# Fitting an antibody to a bacterial adenylate cyclase

How can one binder suit both greasy and positively charged side chains? This site on an adenylate cyclase from a Verrucomicrobiota bacterium mixes aliphatic and aromatic residues with lysines and arginines, so an antibody must cover nonpolar surface without burying unpartnered charges.

Target sequence: MRRSHHVSSREIERKFLIKRLPVKILRSRHFPIAQGYLANEPGGRHVRLRKKAKTASLTFKVGRGTSREEREIRLSPKQFAMLWPATRGRRLRKTRYEIPWKNLKIEVDIYHGRNHGLVVAEVEFPNHASRRRFKPPRWFGREITGEKRYSNVRLARE

Starting antibody Fv: VH: EVQLQQSGAELVKPGASVKLSCKASGYIIPSLNIYWVKQRPGQGPEWIGEINLSSGKTKFNEKFKSKATLTVDKSSSTAYIQLSSLTSEDSAVYYCSSGNGSSTLEGSMLYWGQGTTLTVSS VL: DVVMTQTPKFLLVSAGDRVTITCKASQSVELDVAWYQQKPGQSPKLLIYYTPLQETGVPDRFTGSGYGTDFTFTISAVQAEDLAVYFCQQGKSLPLTFGGGTKLEIK

Predicted complex (target, then binder):
Amino acid sequence: MRRSHHVSSREIERKFLIKRLPVKILRSRHFPIAQGYLANEPGGRHVRLRKKAKTASLTFKVGRGTSREEREIRLSPKQFAMLWPATRGRRLRKTRYEIPWKNLKIEVDIYHGRNHGLVVAEVEFPNHASRRRFKPPRWFGREITGEKRYSNVRLARE
Amino acid sequence: EVQLQQSGAELVKPGASVKLSCKASGYIIPSLNIYWVKQRPGQGPEWIGEINLSSGKTKFNEKFKSKATLTVDKSSSTAYIQLSSLTSEDSAVYYCSSGNGSSTLEGSMLYWGQGTTLTVSS
Amino acid sequence: DVVMTQTPKFLLVSAGDRVTITCKASQSVELDVAWYQQKPGQSPKLLIYYTPLQETGVPDRFTGSGYGTDFTFTISAVQAEDLAVYFCQQGKSLPLTFGGGTKLEIK
């Protein structure tokens, strides 16, 4: 795998709480995520380290709501290990399930540790038109898109 | 959350064979691998091998390849280890364990059974 | 086979002391090292994986570091309940291999 590559894009998404997750979803493809934050600034501006299954990355994000700017590079194992201690006190762990849904992918995150009990569905869209047309499945709960309380940077605090 | 329940303690004579079980329950996915680990008192654990609960595919530590046979009963989500030609060197606690199920935790063993004590005594 | 040489074999410490346990791998395992705690009469419990990552529910006093062949496990301020045997384990190459263990006693 390439040691690093730079990706710049606009992330268009909607987020929902899940009160009761259908049992069949637990049989979907899933993997652990550990993530922590190196910086968190106003305007939804933050720098994140993430280990997602076997891949480590550093991600810059800015913005809130349905559309955010994102720049990401891959980290070597050594780079990740060097930087990870600097995230102390600003970490979270979750298990991500990936569910195909028509031409989209629903990502269901089950949070662990001090966020235990929180389950969130995220859906990423290719454009705003598809975002507006999306009809949530019946098992989705309240939409929380853009709510600071449910941002991962806030869930990782402390 | 995976729970691993192992069969009870065994007392057997040298030369015999024994079959130990490990039943997985909870959130079991098709790709789950069950690892088998031997631990003698005062020694570090030894990985015997692993078996996939769905496919039955195995991987072995060469040290144990002639000693151990790994099988599964897919319908009951139960893994088995059969140990043959038993000697006093086989007396140990035998654990089953598993990782996360869908992706590797870099070879880490997250869930553990309670262990089965095997005593080989003349 | 990757040999994991764990030191020391035994530690007697006081509550509040800092404990350091090391493992040296006979060849690079990158970051694929886990650390387990095994209390008397219990199964091993995963504390640390992928070298610095803590498993869910593990107190912050337990940390791991290292890369390649040299790995360190630290308990920053030992508590009485930390009495256990600790093992490192590499997950890079088959067969998976463990260190010989470190018995930690408090007093």
């Amino acid at each position: 795998m390439r040691r690093s590559h730079h990706v710049s894009s606009r992330e268009i998404e909607r987020k929902f709480l899940i009160k009761r997750l259908p049992v069949k979803i637990l049989r979907s493809r899933h993997f652990p995520i550990a993530q922590g934050y190196l910086a968190n600034e106003p305007g939804g501006r933050h720098v994140r380290l993430r280990k997602k299954a076997k891949t480590a990355s550093l991600t810059f994000k800015v913005g809130r709501g349905t559309s955010r700017e994102e720049r990401e590079i891959r980290l070597s194992p050594k780079q990740f290990a060097m930087l990870w201690p600097a995230t102390r006190g600003r970490r979270l762990r979750k298990t991500r399930y990936e569910i195909p849904w028509k031409n989209l992918k629903i990502e269901v995150d089950i949070y662990h540790g001090r966020n235990h009990g929180l389950v969130v569905a995220e859906v990423e869209f290719p454009n705003h038109a598809s975002r507006r047309r999306f009809k949530p499945p019946r098992w989705f709960g309240r939409e929380i898109t853009g709510e600071k309380r449910y941002s991962n940077v806030r869930l990782a605090r402390e | 959350e995976v729970q691993l329940q192992q069969s009870g303690a065994e007392l057997v004579k040298p030369g015999a064979s024994v079959k130990l079980s490990c039943k997985a329950s909870g959130y079991i996915i098709p790709s789950l691998n069950i690892y088998w680990v031997k631990q003698r008192p005062g020694q570090g654990p030894e990985w015997i091998g692993e078996i996939n609960l769905s496919s039955g595919k195995t991987k072995f530590n060469e040290k144990f390849k002639s000693k151990a046979t790994l099988t599964v009963d897919k319908s009951s989500s139960t893994a088995y280890i059969q140990l043959s030609s038993l000697t006093s060197e086989d007396s140990a606690v035998y654990y089953c364990s598993s990782g996360n199920g869908s992706s590797t935790l870099e070879g880490s063993m997250l869930y553990w059974g309670q262990g089965t004590t095997l005593t080989v005594s003349s | 086979d990757v040999v994991m040489t764990q030191t020391p074999k035994f530690l007697l410490v006081s509550a509040g002391d800092r404990v350091t346990i090391t493992c040296k791998a006979s060849q690079s395992v990158e970051l694929d090292v886990a650390w387990y705690q095994q209390k008397p009469g219990q199964s091993p419990k995963l504390l640390i994986y992928y070298t610095p990552l803590q498993e869910t529910g593990v107190p912050d006093r337990f940390t791991g570091s290292g890369y390649g062949t040299d790995f360190t496990f630290t308990i920053s301020a030992v508590q009485a309940e930390d009495l256990a045997v600790y093992f490192c384990q590499q997950g890079k190459s088959l067969p998976l291999t463990f260190g010989g263990g470190t018995k930690l006693e408090i007093k």

Antibody residues are marked HC (heavy chain) or LC (light chain) and numbered sequentially along each chain; unmarked residues belong to the target. Each mutant is made from, and compared with, the best design so far, called the template. All structures and outcomes here are computed, and none has been checked by experiment.

## Phenylalanine in place of LC Leu53

Where does this CDR-L2 mutant stand relative to the template in binding the target?

Prediction: Behind it. LC Leu53 packs against Ala34, Phe80 and Trp84, whereas the mutant cannot be placed with confidence. Both side chains are hydrophobic, so the trouble may be the ring's size and rigidity.

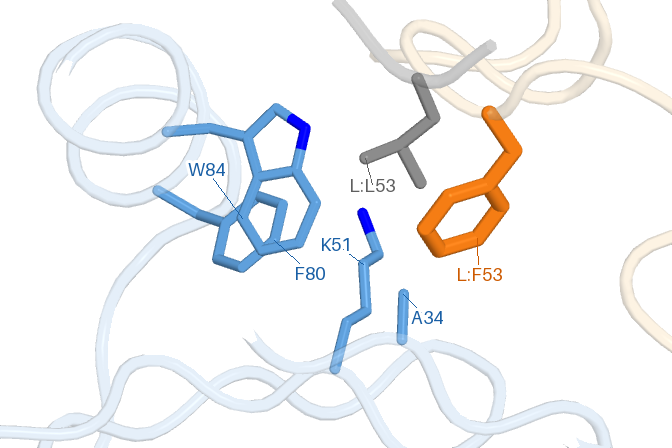
Phenylalanine in place of LC Leu53 near Ala34, Phe80 and Trp84, with the old side chain gray, the new one orange and target residues blue. The close-ups each come from a single predicted structure, whose polar contacts are dashed; the text follows the consensus of the predictions, so the two can differ.

## Phenylalanine in place of LC Tyr50

How would you describe this CDR-L2 mutation's impact on binding?

Prediction: Negative, most likely. LC Tyr50 rests against Lys51 and Phe80, and the mutant has no reliable pose. Only a hydroxyl is removed, and the packing contacts do not explain why it matters.

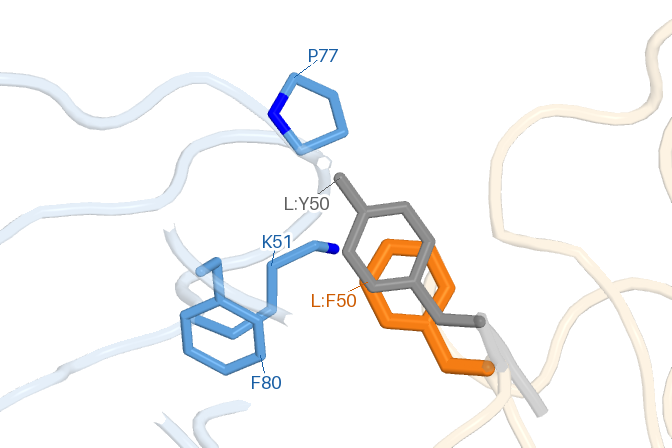
Phenylalanine in place of LC Tyr50, near Lys51, Pro77 and Phe80.

## Glutamine in place of HC Tyr27

Is this CDR-H1 mutation deleterious to binding?

Prediction: Yes. HC Tyr27 lies against Leu26 on a target helix; with glutamine, the complex is uncertain. A flexible amide probably substitutes poorly for the ring's broad nonpolar face.

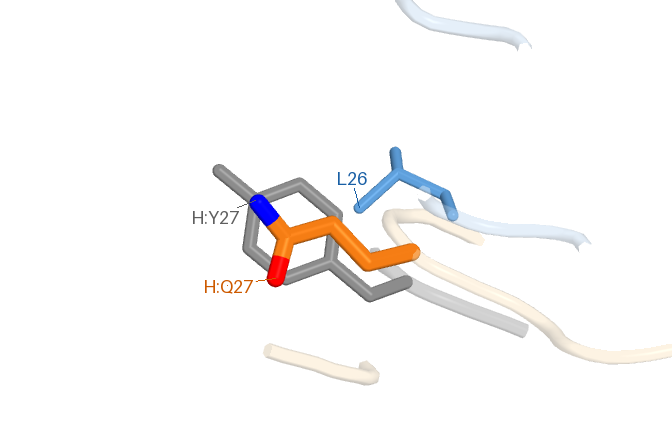
Glutamine in place of HC Tyr27, near Leu26.

## Arginine in place of HC Ser102

Where does this CDR-H3 mutant stand against the template?

Prediction: Behind it. HC Ser102 only grazes His30, and the mutant finds no dependable placement. A long, positively charged side chain may be hard to accommodate beside this target strand.

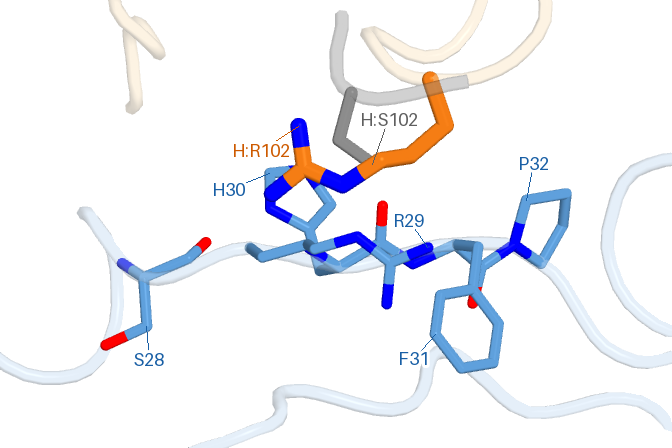
Arginine in place of HC Ser102, overlaid on the earlier pose near Arg29, His30 and Phe31.

## Glycine in place of HC Tyr27

What impact does this CDR-H1 mutation have on binding?

Prediction: Negative, most likely. Glycine removes the side chain that meets Leu26, and no clear pose emerges. As with glutamine, losing the ring may be the cost, and glycine could also loosen the loop.

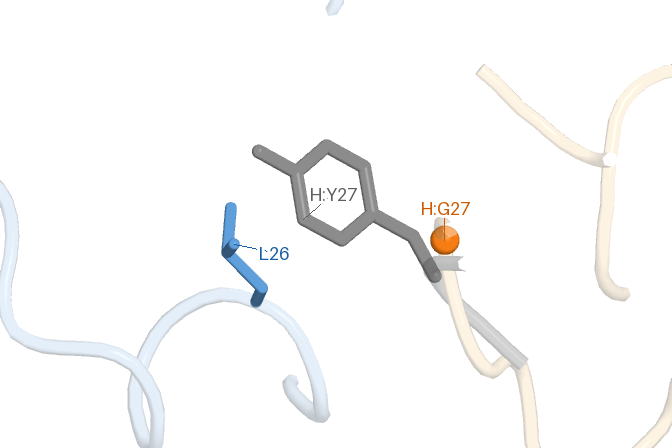
Glycine in place of HC Tyr27, overlaid on the earlier pose near Leu26.

## Tyrosine in place of HC Glu106

Does this CDR-H3 mutation harm binding?

Prediction: Yes, it is deleterious. HC Glu106 forms a salt bridge with Lys51, while the mutant's position is unresolved. Neutral tyrosine cannot supply the countercharge, which plausibly explains the setback.

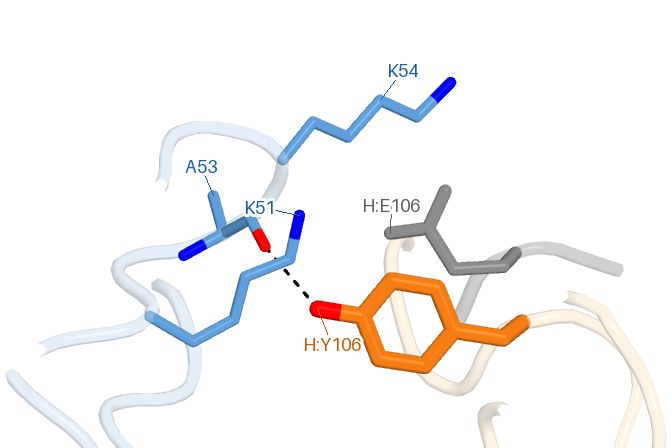
Tyrosine in place of HC Glu106, near Lys51, Ala53 and Lys54.

## Histidine in place of HC Ser102

Where does this CDR-H3 mutant stand relative to the template?

Prediction: Ahead of it. Serine brushes His30, and histidine brushes both His30 and Phe31. Such light contacts explain little, though a compact, mostly neutral ring may suit this aromatic neighborhood better than arginine does. HC His102 joins the template.

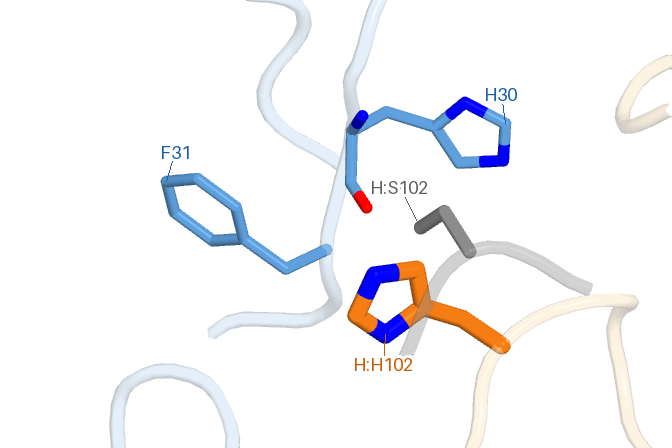
Histidine in place of HC Ser102, near His30 and Phe31.

## Isoleucine in place of HC Thr104

How would you describe this CDR-H3 mutation's effect on binding?

Prediction: Strongly negative, most likely. HC Thr104 only skims Pro32 and Ala53, yet the mutant cannot be reliably positioned. The contacts do not account for so large a loss; perhaps the loop needs threonine's hydroxyl or smaller size.

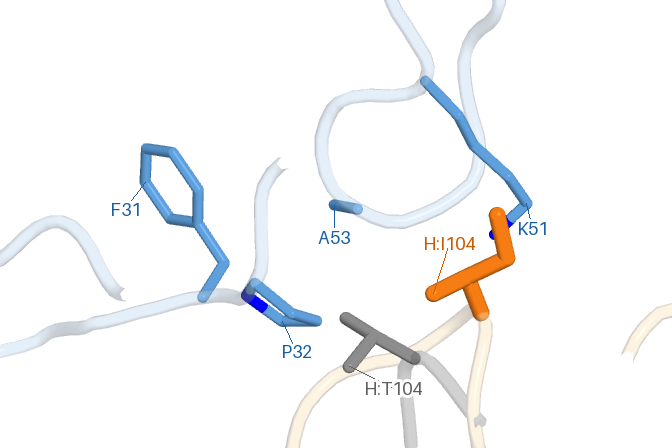
Isoleucine in place of HC Thr104, overlaid on the earlier pose near Pro32 and Ala53.

## Tyrosine in place of LC Thr56

Is this CDR-L2 mutation deleterious to binding?

Prediction: No; it is highly advantageous. Threonine's hydrogen bond to Arg93 gives way to tyrosine packing against Gly113 and Arg114, and LC Pro52 gains contact with Ala81. A flat ring can lie close to glycine and along an arginine, which probably outweighs the lost bond. LC Tyr56 is carried forward.

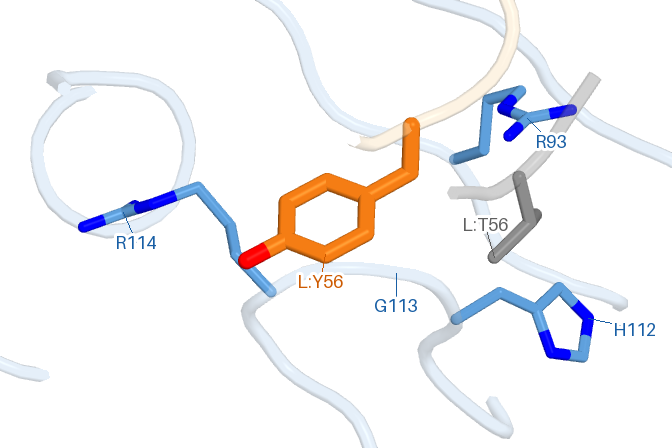
Tyrosine in place of LC Thr56, near Arg93, Gly113 and Arg114.

## Alanine in place of HC His102

Where does this CDR-H3 mutant stand against the template?

Prediction: Behind it. In the current template, HC His102 packs against Thr95, Tyr97 and His112, and hydrogen-bonds to Tyr97 and, through backbone, to His30. Alanine merely packs against His30 and Thr95. Histidine's combination of ring surface and hydrogen bonding appears to be what counts.

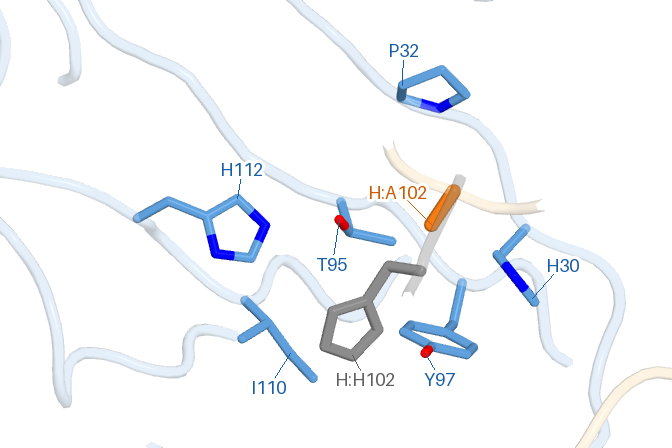
Alanine in place of HC His102, near His30, Thr95, Tyr97 and His112.

## Arginine in place of HC Tyr27

What is this CDR-H1 mutation's impact on binding?

Prediction: Negative, most likely. Tyrosine now only grazes Ile110, and arginine grazes Leu26 and Tyr97. Elsewhere, HC His102 trades its backbone hydrogen bond to His30 for another hydrogen bond and packing there, and leaves Thr95; HC Ser103 leaves Pro32. Since glutamine and glycine also fall behind, the ring may help organize the HC loops beyond its direct contacts.

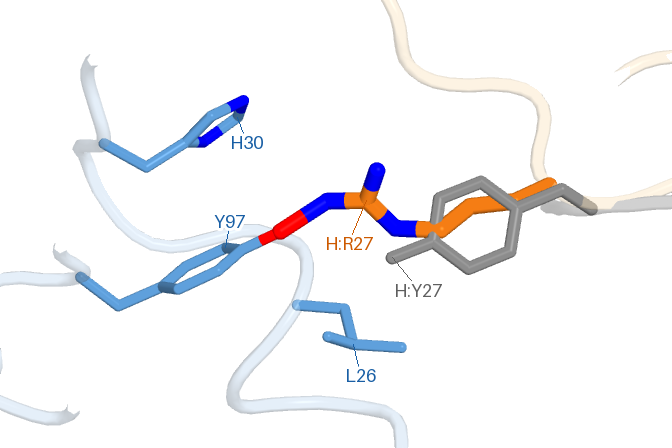
Arginine in place of HC Tyr27 near Leu26 and Tyr97, with the old binder overlaid on the new pose.

## Alanine in place of LC Tyr49

Does this framework mutation harm binding?

Prediction: No, it is about neutral. LC Tyr49 packs against and hydrogen-bonds to Arg93, whereas alanine makes no lasting target contact. The interaction seems dispensable, perhaps because water can satisfy the arginine instead. The template keeps tyrosine.

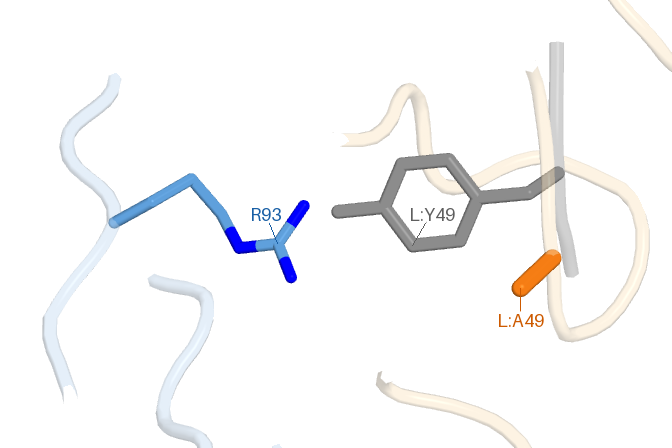
Alanine in place of LC Tyr49, near Arg93.

## Lysine in place of LC Leu31

Where does this CDR-L1 mutant stand relative to the template?

Prediction: Far behind it. LC Leu31 covers Pro77 and Ala81 on a target helix; the mutant has no trustworthy pose. Lysine would bring a charge to a nonpolar patch beside Lys78, probably an unfavorable setting.

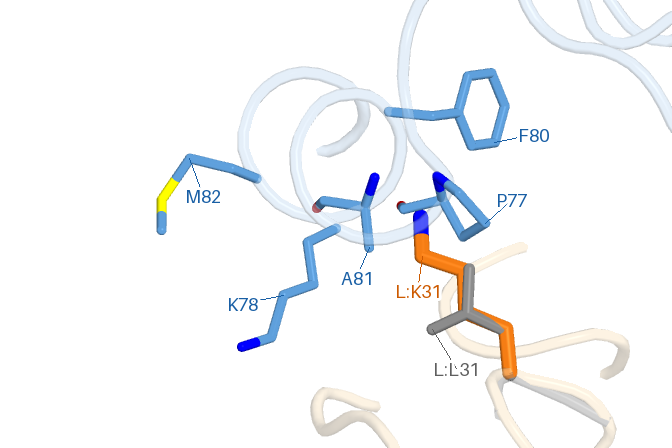
Lysine in place of LC Leu31, overlaid on the earlier pose near Pro77, Lys78 and Ala81.

## Tyrosine in place of LC Leu53

How would you describe this CDR-L2 mutation's impact on binding?

Prediction: Strongly negative, most likely. Leucine nestles against Phe80 and Trp84, while the mutant's placement is uncertain. Together with phenylalanine, this suggests that an aromatic ring fits poorly here, and burying a hydroxyl could add to the penalty.

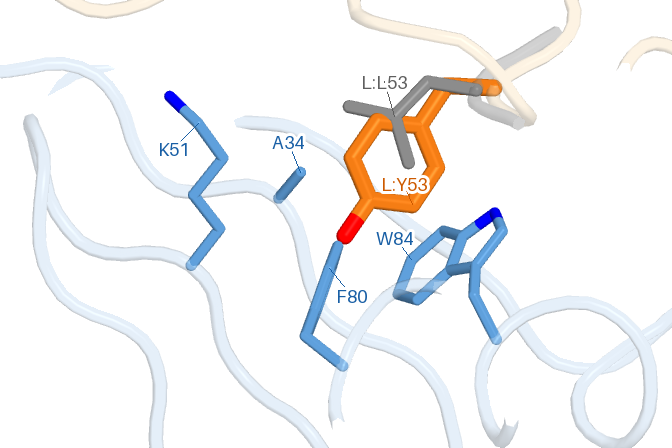
Tyrosine in place of LC Leu53, overlaid on the earlier pose near Phe80 and Trp84.

## Leucine in place of LC Pro52

Is this CDR-L2 mutation deleterious to binding?

Prediction: No, it is roughly neutral. Leucine keeps proline's contacts with Ala81 and Trp84 and adds Phe80, but the pose shifts. LC Glu30 reaches Pro77, LC Leu53 reaches Lys51, and HC His102 packs against His30 while losing its Thr95 contact and both hydrogen bonds. Gains and losses may cancel, and proline stays.

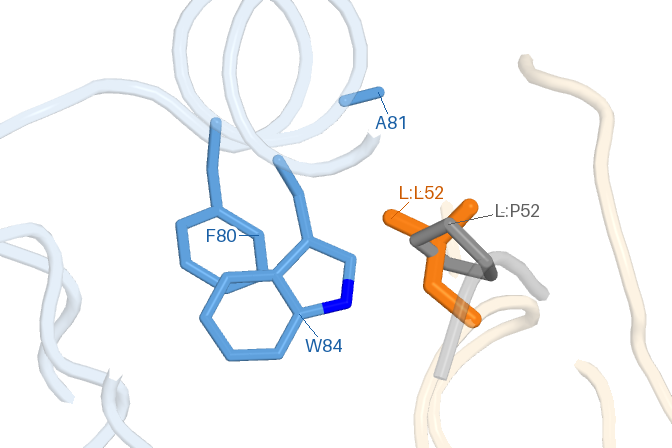
Leucine in place of LC Pro52, near Phe80, Ala81 and Trp84.

## Valine in place of HC Pro30

Where does this CDR-H1 mutant stand against the template?

Prediction: About level with it. Proline packs against Leu26, whereas valine has no persistent target contact, so this particular contact seems to contribute little. The template is unchanged.

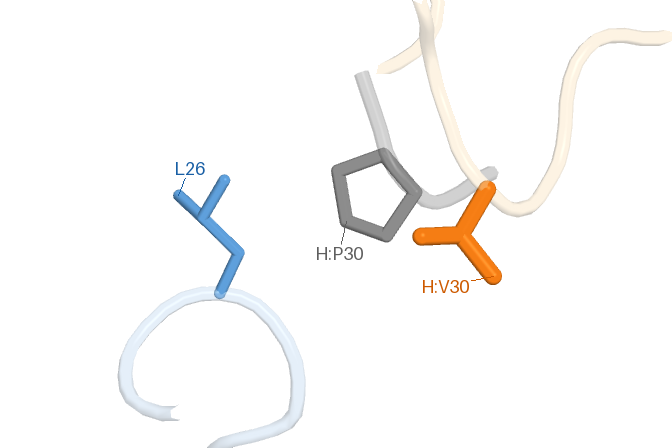
Valine in place of HC Pro30, near Leu26.

## Valine in place of HC Ile29

What impact does this CDR-H1 mutation have on binding?

Prediction: Strongly positive, most likely. Isoleucine makes no steady contact with the target, yet the smaller valine packs against Leu26, and HC Leu105 gains contact with Pro32. Removing one carbon may let the loop settle closer. This mutant becomes the template.

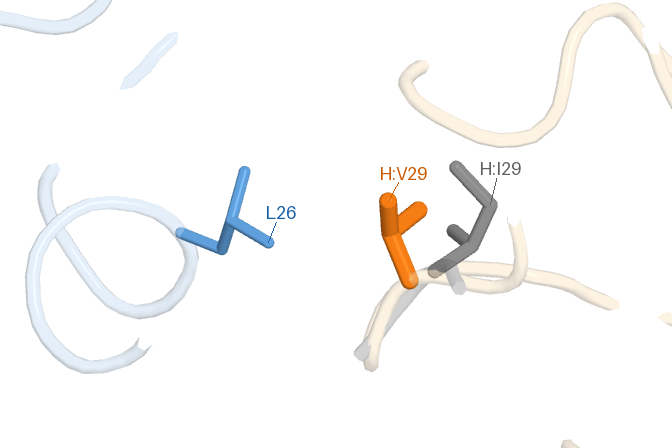
Valine in place of HC Ile29, near Leu26.

## The resulting antibody

The best design carries histidine in place of HC Ser102, tyrosine in place of LC Thr56 and valine in place of HC Ile29. It is predicted to bind far better than the starting antibody, with a confidently modelled interface.

Final sequence: VH: EVQLQQSGAELVKPGASVKLSCKASGYIVPSLNIYWVKQRPGQGPEWIGEINLSSGKTKFNEKFKSKATLTVDKSSSTAYIQLSSLTSEDSAVYYCSSGNGHSTLEGSMLYWGQGTTLTVSS VL: DVVMTQTPKFLLVSAGDRVTITCKASQSVELDVAWYQQKPGQSPKLLIYYTPLQEYGVPDRFTGSGYGTDFTFTISAVQAEDLAVYFCQQGKSLPLTFGGGTKLEIK

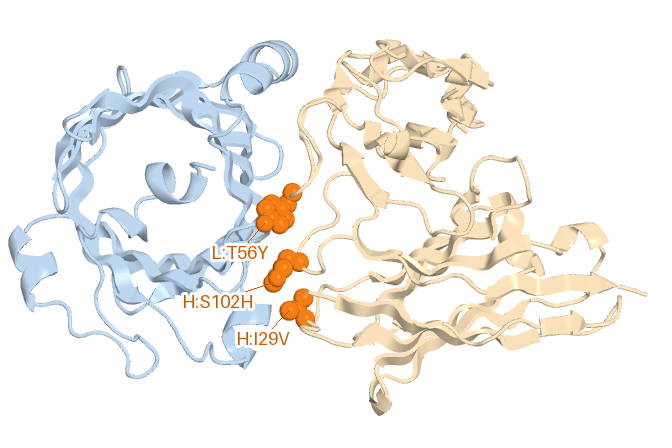
The whole final complex, with the target pale blue, the binder pale orange and side chains that differ from the start as orange spheres.

## What this target wants from a binder

Along the helix bearing Pro77, Phe80, Ala81 and Trp84, the predictions favor aliphatic side chains: leucine at LC 31 and LC 53, and proline or leucine at LC 52. At Lys51, they favor a countercharge from HC Glu106 and packing from LC Tyr50.

They also favor rings in particular places: histidine at HC 102 for His30, Thr95 and Tyr97, tyrosine at LC 56 for Gly113 and Arg114, and tyrosine at HC 27. Near Leu26, valine is preferred to isoleucine at HC 29. LC Tyr49 and HC Pro30 each tolerate the one replacement tried.

The predictions argue against aromatic rings at LC 53, positive charge at LC 31, HC 27 or HC 102, and removing the charge of HC Glu106. Even modest changes, such as phenylalanine in place of LC Tyr50 or isoleucine in place of HC Thr104, are expected to weaken binding.